# A nanobody on the strand and helix face of a RelE/StbE toxin

The surface this nanobody covered on its target, a RelE/StbE family addiction module toxin, ran from the N-terminal strand and a neighbouring strand across two helices. CDR2 lay along the strands, while CDR3 rested on a largely nonpolar patch of the helices. All structures and binding effects described here were computed, and none was measured.

Target sequence: MAYEIIWQPRATNAAVRFLQEDPQGLAAVYEAVDALGEDPRPRGSFAFGSTDIRRLHVGDYRVLYVIEEAVIRIIVTSLGRVPG

Starting nanobody: QVQLVESGGGMVQPGGSLRLSCAASGFNFSNKRMSWVRRAPGKGPEWVSDIYPRSGETWYADSVKGRFTISRDNAKNTLYLQMNSLKPEDTALYYCARFILEGKILTLHWGQGTQVTVSS

Numbering is sequential along each chain and follows no antibody scheme. Each step mutated the working design, the best nanobody up to that point, and was compared with it.

## The helical patch and the centre of the interface

The first step changed proline 53 to lysine and lysine 104 to tyrosine, residues that only grazed the target's Glu4 and Ala27, respectively. Computed binding went down sharply. Both replacements stayed marginal, and the binder's Leu106 even gained a backbone hydrogen bond to the target's Pro23, so the contacts did not explain the loss.

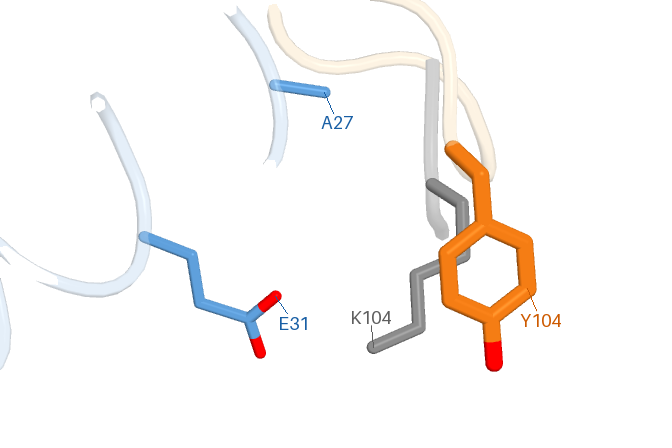
Lysine 104 to tyrosine near the target's Ala27 and Glu31, with the old side chain gray, the new one orange and target residues blue. The close-ups each come from a single predicted structure, whose polar contacts are dashed; some don't hold up in repeat predictions, and the text doesn't count them.

Next came aspartate 50 to phenylalanine and leucine 106 to valine. Asp50 had brushed the target's Trp7 and Thr12, while Leu106 nestled among its Leu19, Leu26, Ala27 and Tyr30. The pair scored far below the working design. No reliable pose emerged, so crowding at position 50 and a shortened reach at 106 remained only possibilities.

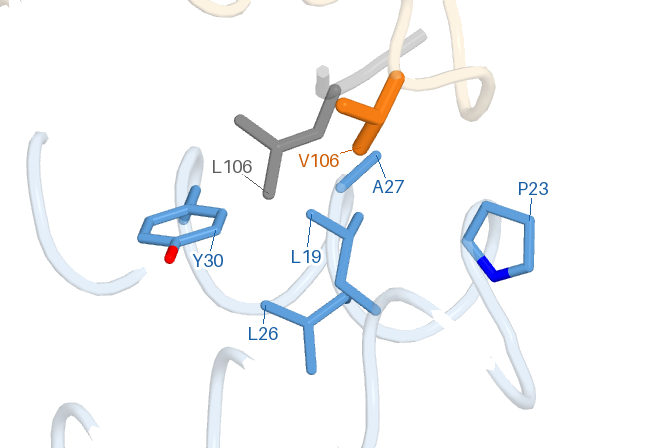
Leucine 106 to valine beside the target's Leu19, Leu26, Ala27 and Tyr30.

Step three paired arginine 33 to glutamine with aspartate 50 to isoleucine. Arg33, in CDR1, had lain against the target's Trp7 and hydrogen-bonded to its Thr12. The predicted effect was strongly negative. Gln33 kept contact with Trp7 and bonded to its backbone, and Ile50 met the target's Pro9. Elsewhere, packing grew on the target's Thr12 and Val16 but thinned on its Ile6, suggesting an unfavourable shift away from the strand.

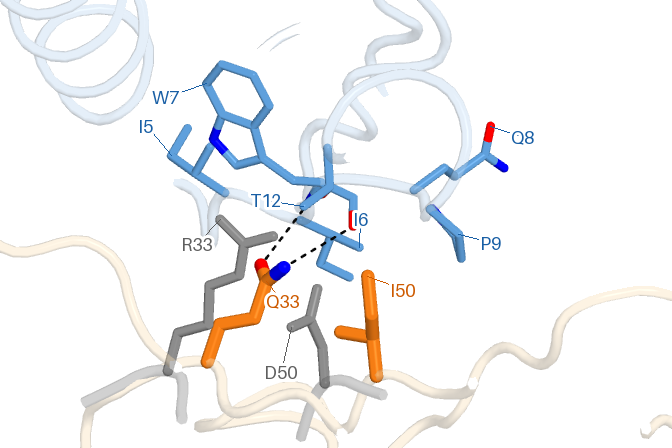
Arginine 33 to glutamine and aspartate 50 to isoleucine, with the target's Trp7, Pro9 and Thr12.

Proline 53 to asparagine was then combined with phenylalanine 99 to serine, replacing a ring that leaned on the target's Tyr30. This was predicted to weaken binding. Asn53 remained peripheral, Ser99 scarcely reached Tyr30, and the binder's Arg33 lost its hold on the target's Trp7 and Thr12. The ring may have helped seat that whole region.

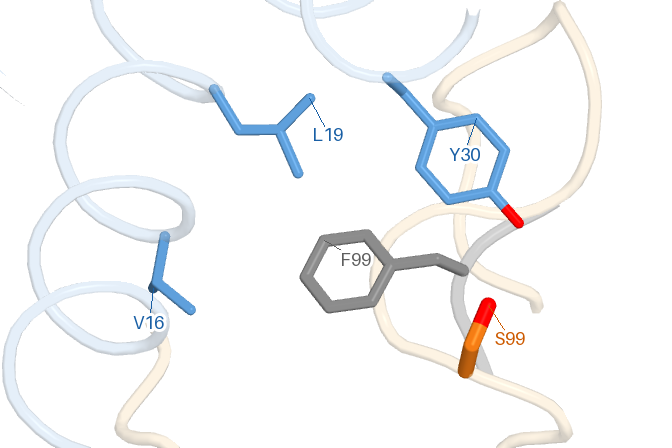
Phenylalanine 99 to serine near the target's Val16, Leu19 and Tyr30.

## CDR2 along the strands

Step five changed tyrosine 52 to asparagine and glutamate 57 to threonine. Both originals touched the target's Ile6; Tyr52 also hydrogen-bonded to its Trp7 backbone, and Glu57 formed a salt bridge with its Arg73. Computed binding went down steeply. The smaller residues still reached Ile6, but both polar links were gone, which probably accounted for the drop.

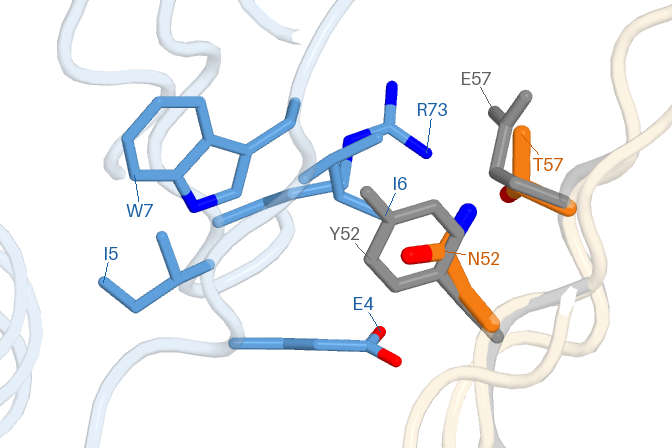
Tyrosine 52 to asparagine and glutamate 57 to threonine, with the target's Ile6, Trp7 and Arg73.

The same salt bridge was involved in step six, glutamate 57 to tyrosine, alongside glycine 103 to arginine at a CDR3 position with no lasting target contact. The predicted effect was positive, and both mutations entered the working design. Tyr57 lay against the target's Ile6 and Arg73 and hydrogen-bonded to the latter, plausibly standing in for the bridge. Arg103 found no steady partner, and the binder's Arg54 lost a bond to the target's Ile72 backbone. Neither mutation could be credited alone.

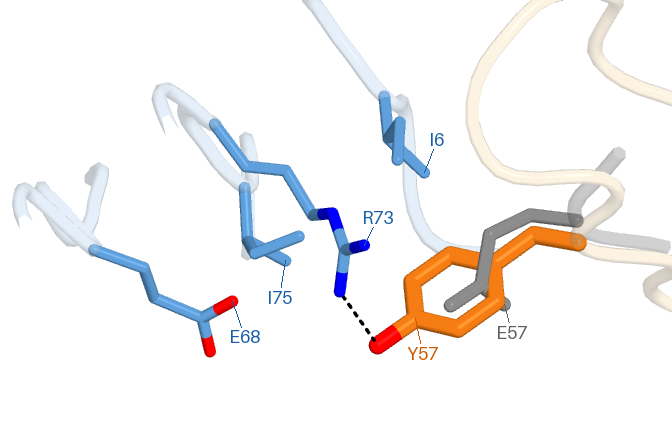
Glutamate 57 to tyrosine beside the target's Ile6 and Arg73.

Serine 55 to asparagine and tyrosine 57 to lysine followed. Ser55 had bonded to the target's Glu4 through both backbone and side chain. The variant was expected to be a much weaker binder. Asn55 made neither bond, and Lys57 kept only its contact with the target's Ile6. A positive charge near the target's Arg73 may have added to the cost.

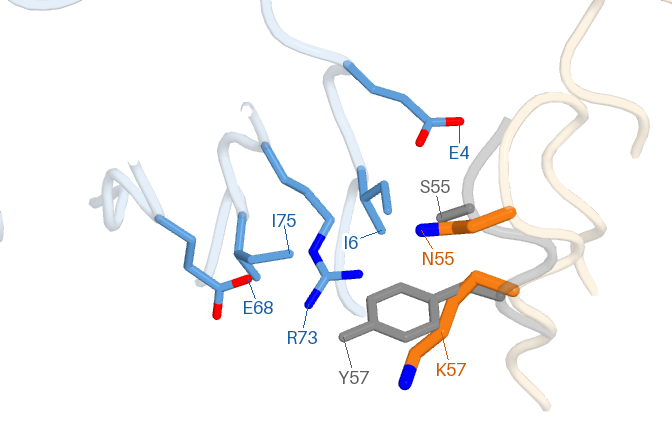
Serine 55 to asparagine and tyrosine 57 to lysine, with the target's Glu4, Ile6 and Arg73.

## Around the target's Trp7, Pro9 and Glu31

Step eight introduced arginine 33 to aspartate and leucine 101 to histidine. The arginine had engaged the target's Trp7 and Thr12, and the leucine its Ala27 and Glu31. The result scored far below the working design and could not be placed reliably on the target. Aspartate was perhaps too short, or histidine too polar, but there were no contacts to check.

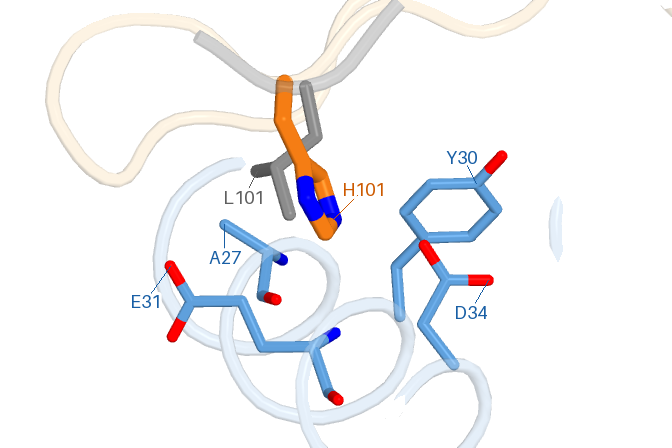
Leucine 101 to histidine near the target's Ala27, Tyr30, Glu31 and Asp34.

In step nine, tyrosine 57 to glutamate restored the original neighbour of the target's Arg73, while tryptophan 59 to methionine replaced a ring spread over its Ile6, Gln8 and Pro9. Computed binding went up, so the working design now carried Glu57, Met59 and Arg103. The salt bridge returned, and Met59 touched only Pro9. A flexible side chain may have fitted more comfortably there, although its share could not be separated from the bridge's.

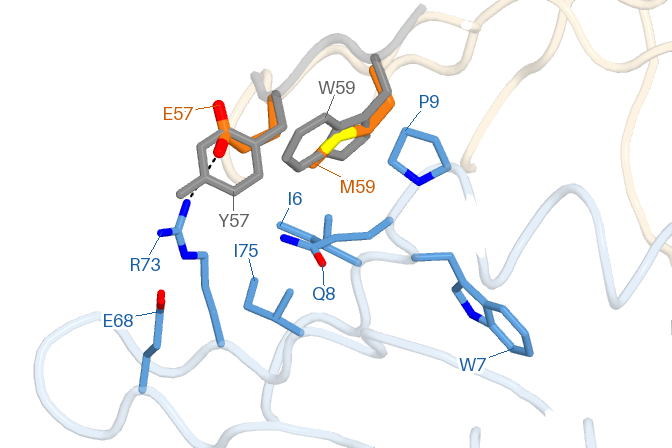
Tryptophan 59 to methionine and tyrosine 57 to glutamate, with the target's Ile6, Pro9 and Arg73.

Methionine 59 to tryptophan, at that Pro9 contact, was next joined by glutamate 102 to valine, where the glutamate had no stable target partner. Together they were predicted to weaken binding greatly. Trp59 again covered the target's Ile6, Gln8 and Pro9, and Val102 remained unengaged. The contact changes offered no clear reason for the decline.

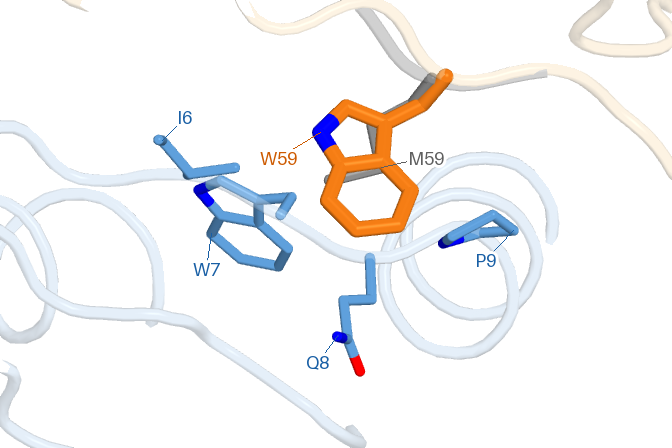
Methionine 59 to tryptophan along the target's Ile6, Trp7, Gln8 and Pro9.

## The target's N terminus

Step eleven changed arginine 54 to leucine and leucine 106 to histidine. Arg54 had hydrogen-bonded to the target's Ala2 backbone and lain against its Glu4, while Leu106 filled the helical patch. The predicted effect was large and negative. Leu54 kept the packing and a backbone bond to Glu4 but lost Ala2, and His106 made no lasting contact. The binder's Arg33 and Pro45 also lost their usual partners, so the disturbance seemed to spread across the interface.

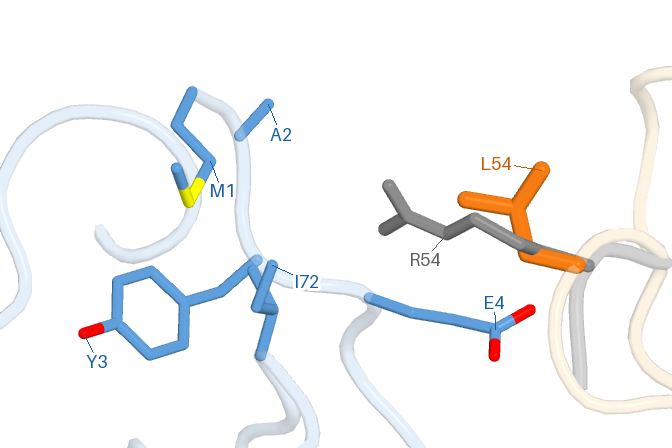
Arginine 54 to leucine near the target's Ala2, Glu4 and Ile72.

Arginine 54 to aspartate then accompanied phenylalanine 99 to leucine, altering the contacts with the target's N terminus and Tyr30. Computed binding went down. Leu99 still met Tyr30, but Asp54 lost the bond to the target's Ala2 and placed a negative charge beside its Glu4, a likely repulsion. The binder's Arg33 also let go of the target's Thr12.

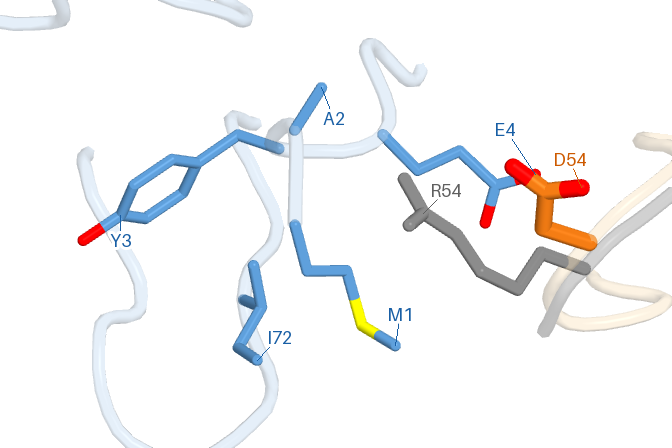
Arginine 54 to aspartate beside the target's Ala2 and Glu4.

Step thirteen took arginine 33 to lysine and arginine 54 to histidine, replacing the hydrogen-bond partners of the target's Thr12 and Ala2. It scored below the working design. Lys33 only skimmed the target's Trp7, and His54 held its Glu4 without reaching Ala2. Lysine preserved the charge but not the contacts, suggesting that arginine's broad, bond-donating tip mattered.

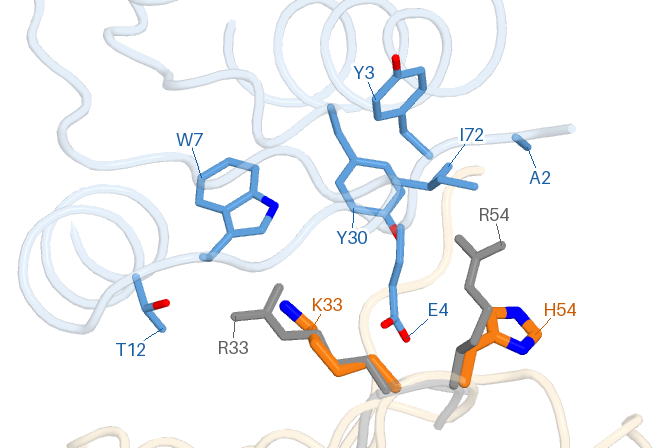
Arginine 33 to lysine and arginine 54 to histidine, with the target's Ala2, Glu4, Trp7 and Thr12.

## From the target's Tyr30 across to Pro9

Arginine 33 to glutamine and phenylalanine 99 to leucine were next combined, where the old side chains rested on the target's Trp7 and Tyr30. This variant was expected to be a far weaker binder. Gln33 bonded to the Trp7 backbone without packing against that residue or reaching the target's Thr12, while Leu99 retained Tyr30. A salt bridge that the working design made between its Lys104 and the target's Glu31 also disappeared, probably compounding those losses.

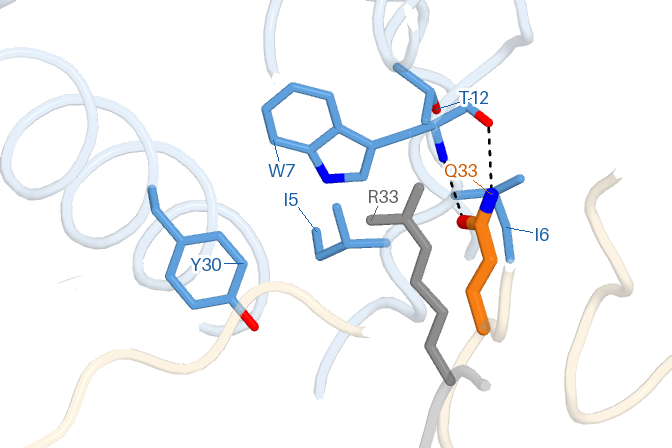
Arginine 33 to glutamine near the target's Trp7, Thr12 and Tyr30.

Step fifteen changed leucine 101 to alanine and leucine 106 to lysine. Leu101 by then lay on the target's Tyr30 and Glu31, beside Leu106 in the helical patch. Computed binding went down a long way. Ala101 kept its partners, but Lys106 found no stable seat, and the salt bridges to the target's Arg73 and Glu31 broke. The nonpolar patch presumably had no way to accommodate a charge.

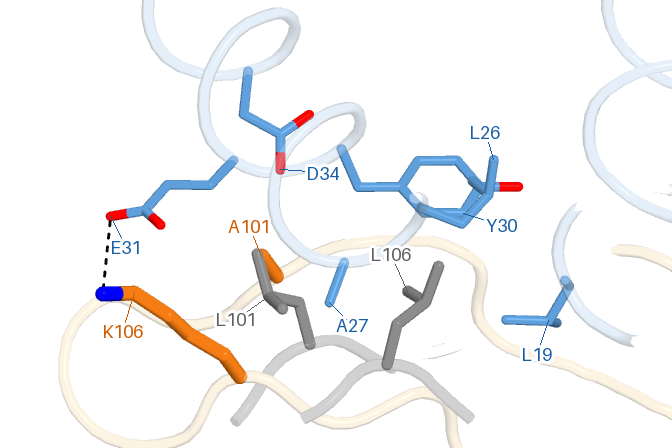
Leucine 101 to alanine and leucine 106 to lysine, with the target's Leu19, Leu26, Tyr30 and Glu31.

Step sixteen combined methionine 59 to tryptophan, over the target's Pro9, with glutamate 102 to arginine, at a position still without a steady contact. The predicted effect was negative. Trp59 regained its wider footprint and Arg102 stayed free. Both returns to tryptophan had therefore scored below the methionine design, hinting at a poorer fit, though each also removed Glu102.

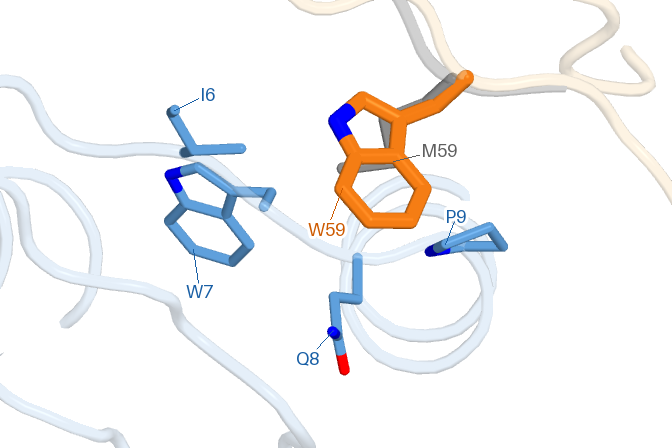
Methionine 59 to tryptophan beside the target's Ile6, Gln8 and Pro9.

## The whole interface

The best design was the one from step nine, which differed from the start by tryptophan 59 to methionine and glycine 103 to arginine. It scored far above the starting nanobody, and its interface was modelled with confidence.

Final nanobody: QVQLVESGGGMVQPGGSLRLSCAASGFNFSNKRMSWVRRAPGKGPEWVSDIYPRSGETMYADSVKGRFTISRDNAKNTLYLQMNSLKPEDTALYYCARFILERKILTLHWGQGTQVTVSS

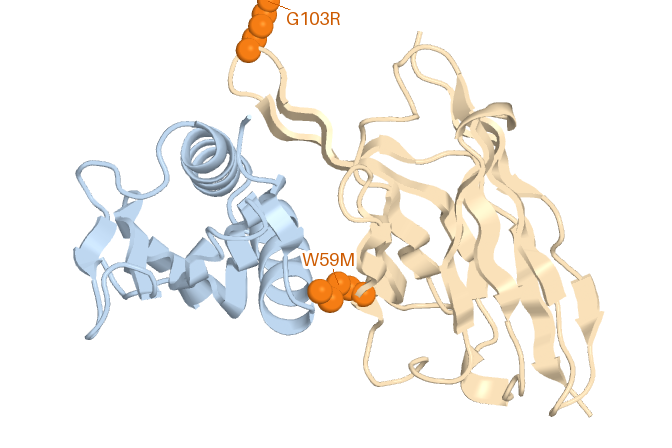
The final complex, with the target pale blue, the binder pale orange and the side chains that differ from the start as orange spheres.

Because mutations came in pairs, single-position preferences remained inferences. Along the strands, the predictions favoured matched polar groups: the binder's Arg54 and Ser55 at the target's Ala2 and Glu4, Tyr52 at its Trp7 backbone, and glutamate or tyrosine at 57 facing its Arg73. In the centre, they favoured Arg33 spanning the target's Trp7 and Thr12, with Trp47 and Met59 on its Pro9. On the helices, they favoured nonpolar Phe99, Leu101 and Leu106 around the target's Tyr30, with Lys104 pairing with its Glu31. They argued against polar or charged residues at 106, shorter substitutes for Arg33 or Arg54, and like charges beside the target's Glu4 or Arg73.